# A nanobody against a LytTr domain

The starting design is a nanobody that sets all three CDR loops and part of its framework against a LytTr DNA-binding domain-containing protein from Spirosomataceae bacterium TFI 002.

Target sequence: MKENINITEIMYLEADANYTILHFKSGEKIISGYHLAYHEQQLAEQILLVRPNRKYAVNIDFISECKQDVLRVNQLKIPISRRRKETVRILISKYQVA

Starting nanobody: QVQLQESGGGLVQPGGSLRLSCAASGDISSLRLMGWYRQSPGKQRELVATIGSRVPGDHVYSVKGRFTISRENAKNAWYLQMNSLKPEDTGVYYCHAETYDLDESWGQGTQVTVSS

Predicted structure:
Amino acid sequence: MKENINITEIMYLEADANYTILHFKSGEKIISGYHLAYHEQQLAEQILLVRPNRKYAVNIDFISECKQDVLRVNQLKIPISRRRKETVRILISKYQVA
Amino acid sequence: QVQLQESGGGLVQPGGSLRLSCAASGDISSLRLMGWYRQSPGKQRELVATIGSRVPGDHVYSVKGRFTISRENAKNAWYLQMNSLKPEDTGVYYCHAETYDLDESWGQGTQVTVSS
Repeated sequence: MKENINITEIMYLEADANYTILHFKSGEKIISGYHLAYHEQQLAEQILLVRPNRKYAVNIDFISECKQDVLRVNQLKIPISRRRKETVRILISKYQVA
Repeated sequence: QVQLQESGGGLVQPGGSLRLSCAASGDISSLRLMGWYRQSPGKQRELVATIGSRVPGDHVYSVKGRFTISRENAKNAWYLQMNSLKPEDTGVYYCHAETYDLDESWGQGTQVTVSS
């Protein structure tokens, strides 16, 4: 986190095999050799990441819509796994963005 | 792996209070969310309360206003304070934890019985 990366501009993390893709609001992507869980744990005190499933961690500031089973981040629709629907909806409703 | 141990259940009269405790051991640095579920007779297990770890946010939620979840980081423990208990609160209460890898751990369950 010392490479002048603005962590508040991270929109979401995406697991890709053994890598994590960090997606920024600028459209920039950074590919990391660390797993998604590592990044979420490192960022947990700085940004609020929501976990809809094992593949994504989403910065709550960039969630535009949350339906029963789906989160929306810009044009991306991310499914919410059945087990996590309740906790995800509760978290978003508490920190909702108008 | 994370191991969870509940305590504090028991028999209580309507209107009474109980405090459930959950102690975590093992790889506790990986914990992301902690909570409590309950299972009433003949029903499915349901979420009662959940609490997240960290700053800058506090991810505290309880399904009922009579129930309050809290955590004690120094002891790797979280608690469910249950006030104004009613017979419908009777059931087995389970502590629950989720890691950053979204692996789940469950306690063995503690019986809560609210009976006049």

Numbering is sequential along each chain, with no antibody scheme. CDR1 meets the target's Glu40 and Gln41, CDR2 reaches its Ala44, Leu48 and Tyr95, and CDR3 stretches from its Ala37 to a group of arginines. The structures and effects described here come from a model and remain unverified predictions.

Each variant is compared with the reference, the best design up to that point. All substitutions are in the binder.

## The helix around the target's Glu40

Changing tyrosine 100 to glutamine, in CDR3, greatly reduces predicted binding. The tyrosine rests on the target's Ala37, Glu40 and Gln41, and its backbone hydrogen-bonds to the target's Arg51. The variant cannot be placed reliably, which suggests that a flexible amide is a poor substitute for a broad ring on this helix.

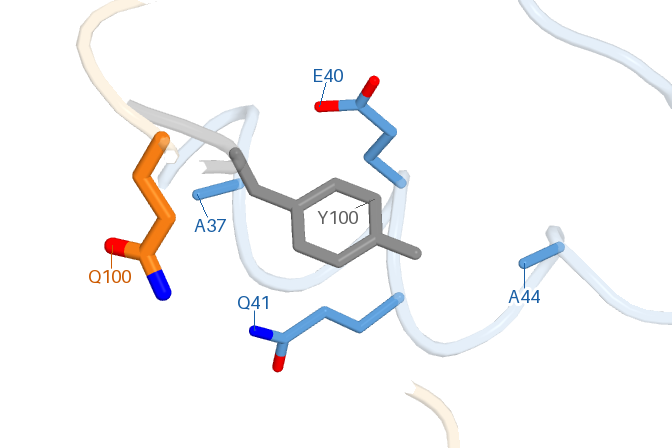
Tyrosine 100 to glutamine beside Ala37, Glu40, Gln41 and Ala44, with the old side chain gray, the new one orange and target residues blue. Throughout, dashed lines are the polar contacts of just the one model drawn; some don't hold up in repeat predictions, and the text doesn't count them.

Arginine 32 to isoleucine, in CDR1, is predicted to destabilize the complex severely. The arginine lies against the target's Glu40 and Arg51, forming a salt bridge with Glu40 and a hydrogen bond to the Leu49 backbone. Isoleucine's side chain can make neither bond, a likely reason that no dependable pose emerges.

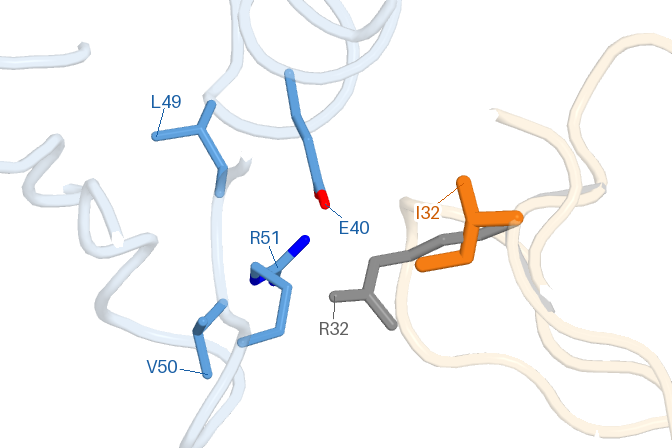
Arginine 32 to isoleucine, overlaid on the earlier pose, with the target's Glu40, Leu49, Val50 and Arg51.

With serine 30 to glutamine, predicted binding is essentially unchanged. Both side chains only graze the target's Gln41, so the extra length appears to find little use. Ser30 stays.

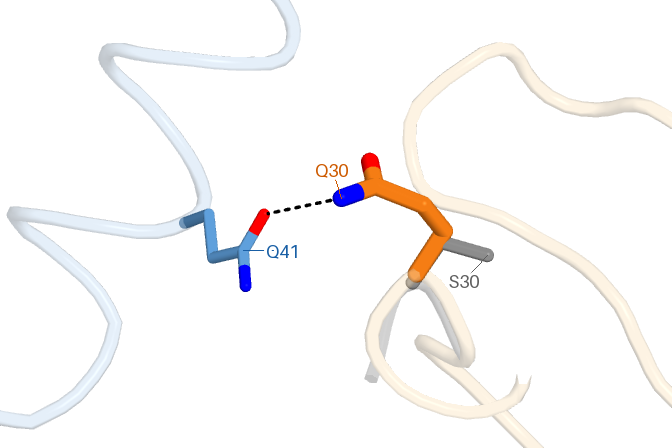
Serine 30 to glutamine near the target's Gln41.

## CDR3 and the target's arginines

Glutamate 104 to aspartate leaves predicted binding about the same. The shorter acid gives up packing against the target's Arg83 but keeps the salt bridge, so either length seems adequate. The reference retains Glu104.

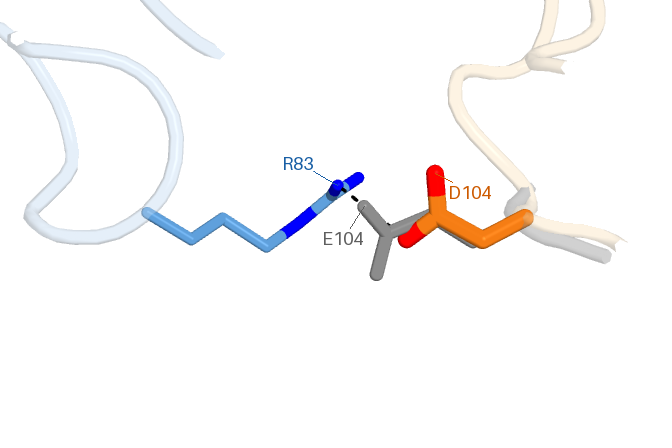
Glutamate 104 to aspartate beside the target's Arg83.

Combining serine 29 to alanine with leucine 102 to aspartate gives a large predicted loss. In the reference, Ser29 makes a backbone hydrogen bond to the target's Gln41, while Leu102 nestles among the target's Arg51, Asn53, Arg54 and Arg84. The variant's placement is uncertain. Arginines have long hydrocarbon stems that may suit leucine better than a short acid, but either substitution could be responsible.

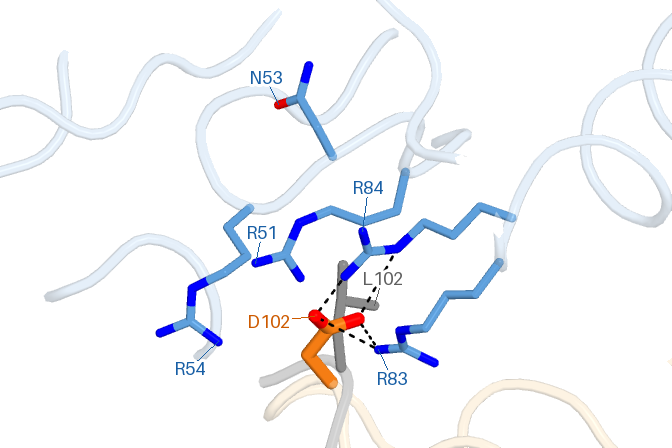
Leucine 102 to aspartate among the target's Arg51, Asn53, Arg54, Arg83 and Arg84.

Serine 29 to arginine together with aspartate 101 to serine improves predicted binding. Arg29 only brushes the target's Gln41, losing the backbone hydrogen bond, while Ser101 preserves the backbone bond to the target's Arg54. The binder's Val55 gains contact with the target's Gln46, but several other contacts disappear. These shifts offer no clear explanation, and neither substitution can be credited alone. Both enter the reference.

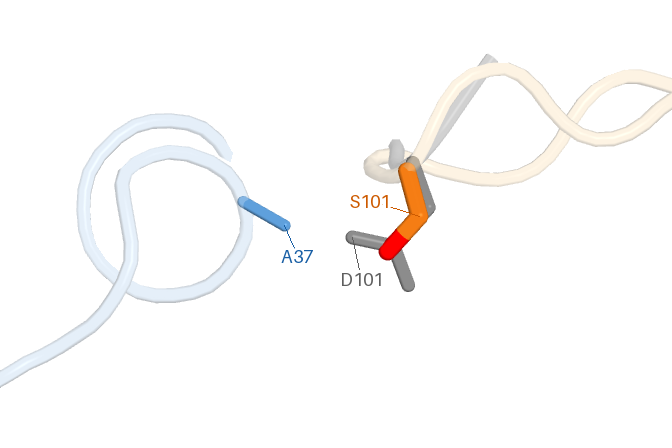
Aspartate 101 to serine, with the target's Ala37.

Predicted binding is much weaker with leucine 102 to alanine plus glutamate 104 to isoleucine. Alanine is too short to reproduce leucine's packing among the target's arginines, and isoleucine cannot form the salt bridge to the target's Arg83. Either could explain why the model finds no convincing arrangement.

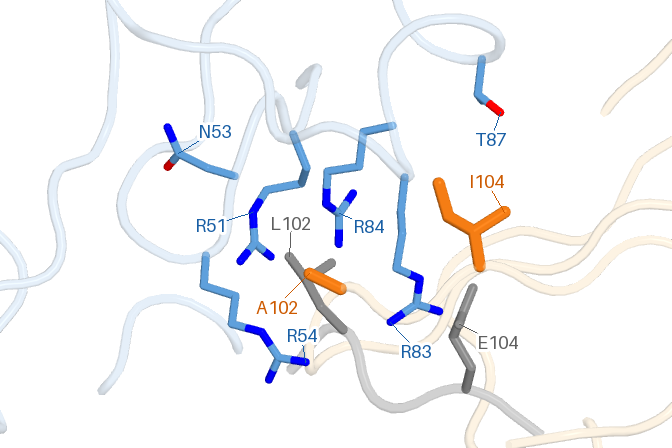
Leucine 102 to alanine and glutamate 104 to isoleucine, with the target's Arg51, Asn53, Arg54, Arg83, Arg84 and Thr87.

## The CDR1 and CDR2 loops

Arginine 29 to leucine reduces predicted binding. Leu29 recovers the backbone hydrogen bond to the target's Gln41, so the contacts do not account for the result. A charged side chain may simply suit this peripheral position better than a hydrophobic one. Arg29 stays.

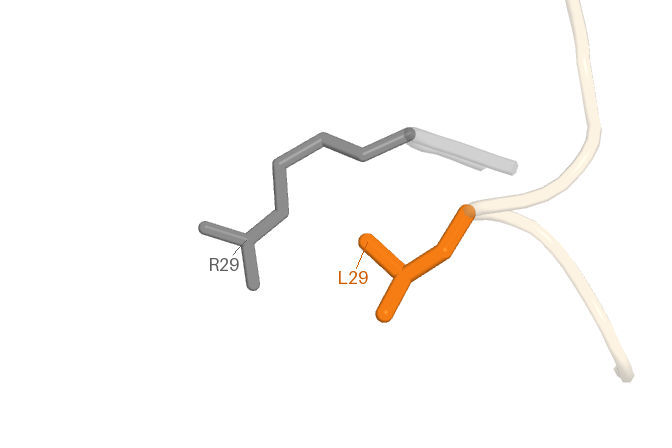
Arginine 29 to leucine, with no target residue close enough to show.

Pairing arginine 54 to tryptophan with glutamate 104 to glutamine brings a steep predicted loss. In the reference, the binder's Arg54 leans on the target's Tyr95, and Glu104 pairs with the target's Arg83. The variant has no trustworthy pose. The bulky ring may not fit, or the missing negative charge may matter, and this pair cannot distinguish the two.

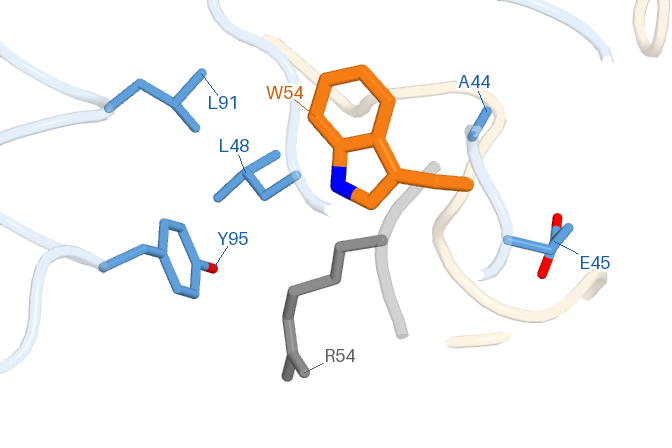
Arginine 54 to tryptophan, overlaid on the earlier pose, with the target's Ala44, Glu45, Leu48, Leu91 and Tyr95.

Leucine 33 to isoleucine weakens predicted binding. Neither residue touches the target consistently. Elsewhere, the binder's Arg29 gains a backbone bond to the target's Gln41, and its Val55 leaves the target's Gln46. The effect is probably indirect, perhaps because branching nearer the backbone disturbs the loop. Leu33 is kept.

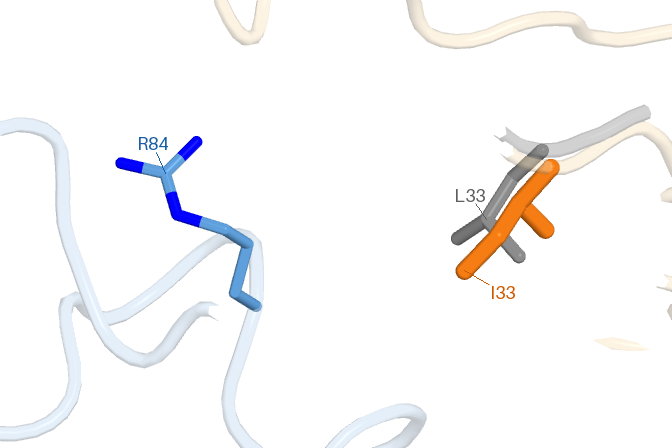
Leucine 33 to isoleucine, with the target's Arg84.

Glycine 52 to proline, in CDR2, is predicted to stabilize the complex. Glycine makes no lasting contact, whereas the proline ring settles against the target's Leu48, Leu91 and Tyr95. The binder's Leu33 now also reaches Leu91, and its framework Leu47 meets the target's Thr87 and Ile90, although its Val55 and His59 give up some packing. Proline plausibly both covers a hydrophobic patch and stiffens the loop. It joins the reference.

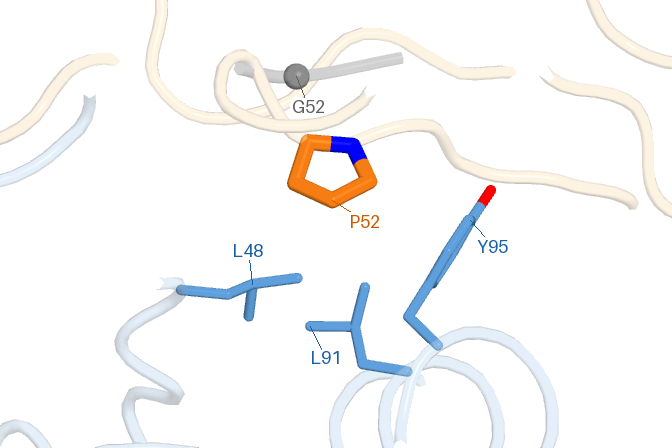
Glycine 52 to proline against the target's Leu48, Leu91 and Tyr95.

## Core and rim of the interface

Arginine 32 to aspartate with tyrosine 100 to histidine sharply reduces predicted binding, and the pose becomes unreliable. Aspartate puts a negative charge where arginine paired with the target's Glu40. Histidine offers a smaller, more polar ring where tyrosine covered the target's Ala37, Glu40, Gln41 and Ala44. Their effects cannot be separated, though the result agrees with the earlier single substitutions at both positions.

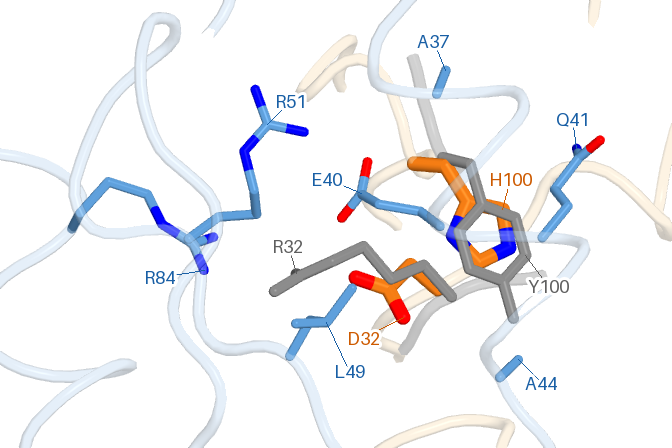
Arginine 32 to aspartate and tyrosine 100 to histidine, with the target's Ala37, Glu40, Gln41, Ala44, Leu49, Arg51 and Arg84.

Leucine 31 to isoleucine yields a predicted gain. Neither side chain makes steady contact with the target. The binder's Arg29 gains a backbone hydrogen bond to the target's Gln41, while its Thr50 loses one to the target's Tyr95. That exchange does not explain the gain, which may instead reflect the shape of CDR1. Ile31 is carried forward.

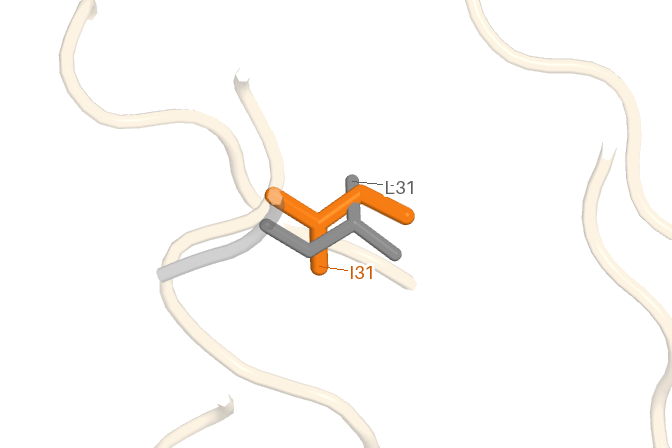
Leucine 31 to isoleucine, with no target residue near enough to draw.

With leucine 102 to asparagine, predicted binding is weaker. Asparagine hydrogen-bonds to the target's Arg84 but gives up leucine's packing on the target's Arg51, Arg54 and Arg84. The binder's Arg32 and Tyr100 also lose their hydrogen bonds to the target's Leu49 and Arg51, respectively. This single substitution supports the inference that the site prefers nonpolar bulk, despite its charged surroundings.

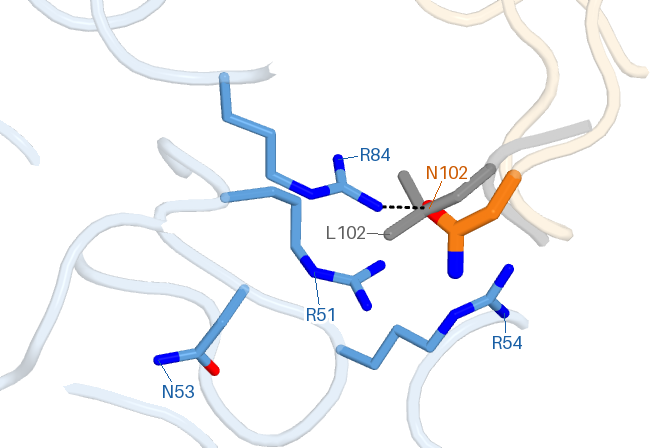
Leucine 102 to asparagine among the target's Arg51, Asn53, Arg54 and Arg84.

Proline 52 to arginine is predicted to destabilize the complex greatly. Arginine still touches the target's Leu48 and adds a hydrogen bond to the Leu49 backbone, but loses contact with Leu91 and Tyr95. The binder's Arg54 also leaves the target's Ala44 and Glu45. A long, charged side chain seems ill suited to this hydrophobic patch.

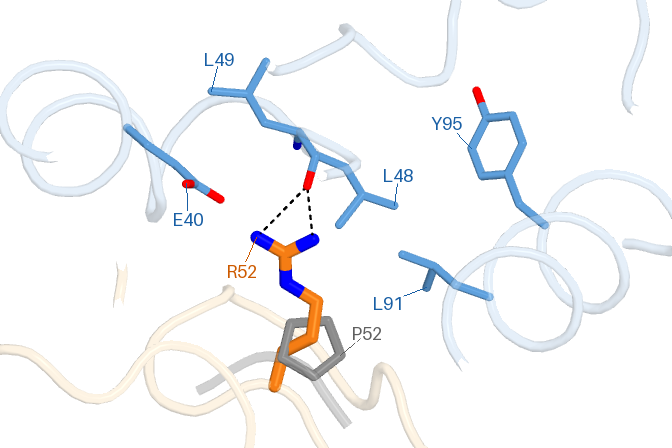
Proline 52 to arginine, with the target's Glu40, Leu48, Leu49, Leu91 and Tyr95.

Arginine 54 to valine leaves predicted binding practically unchanged. Both residues rest on the target's Ala44 and Glu45, suggesting that modest packing suffices and the positive charge is dispensable. The reference keeps its arginine.

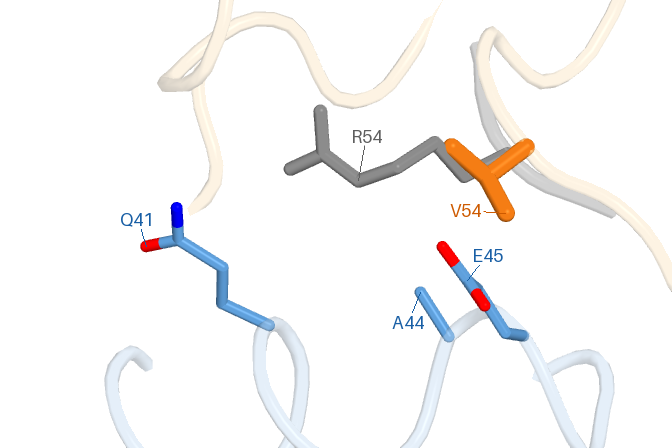
Arginine 54 to valine beside the target's Gln41, Ala44 and Glu45.

## What the target asks of a binder

The best design carries serine 29 to arginine, leucine 31 to isoleucine, glycine 52 to proline and aspartate 101 to serine. Its predicted binding is much stronger than that of the starting design, and its interface is modelled with confidence.

Final nanobody: QVQLQESGGGLVQPGGSLRLSCAASGDIRSIRLMGWYRQSPGKQRELVATIPSRVPGDHVYSVKGRFTISRENAKNAWYLQMNSLKPEDTGVYYCHAETYSLDESWGQGTQVTVSS

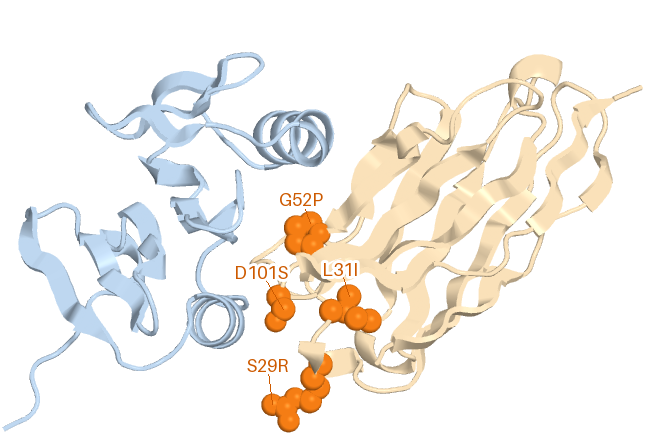
The final complex, with the target pale blue, the binder pale orange and side chains that differ from the start as orange spheres.

The predictions favor a binder built around Arg32, Pro52, Tyr100 and Leu102. Position 32 calls for a long, positive side chain that reaches the target's Glu40 and Leu49 backbone. Position 52 suits a compact nonpolar ring against the target's Leu48, Leu91 and Tyr95. Position 100 needs a broad aromatic face along the target's helix from Ala37 to Ala44, and position 102 needs hydrophobic bulk among the target's arginines.

Around this core, the model prefers arginine to leucine at binder position 29, isoleucine at 31 and leucine at 33. It tolerates glutamine at 30, valine at 54 and either acid at 104. The predictions argue against removing the positive charge at 32, shrinking the ring at 100, or trading the packing at 52 and 102 for a new hydrogen bond.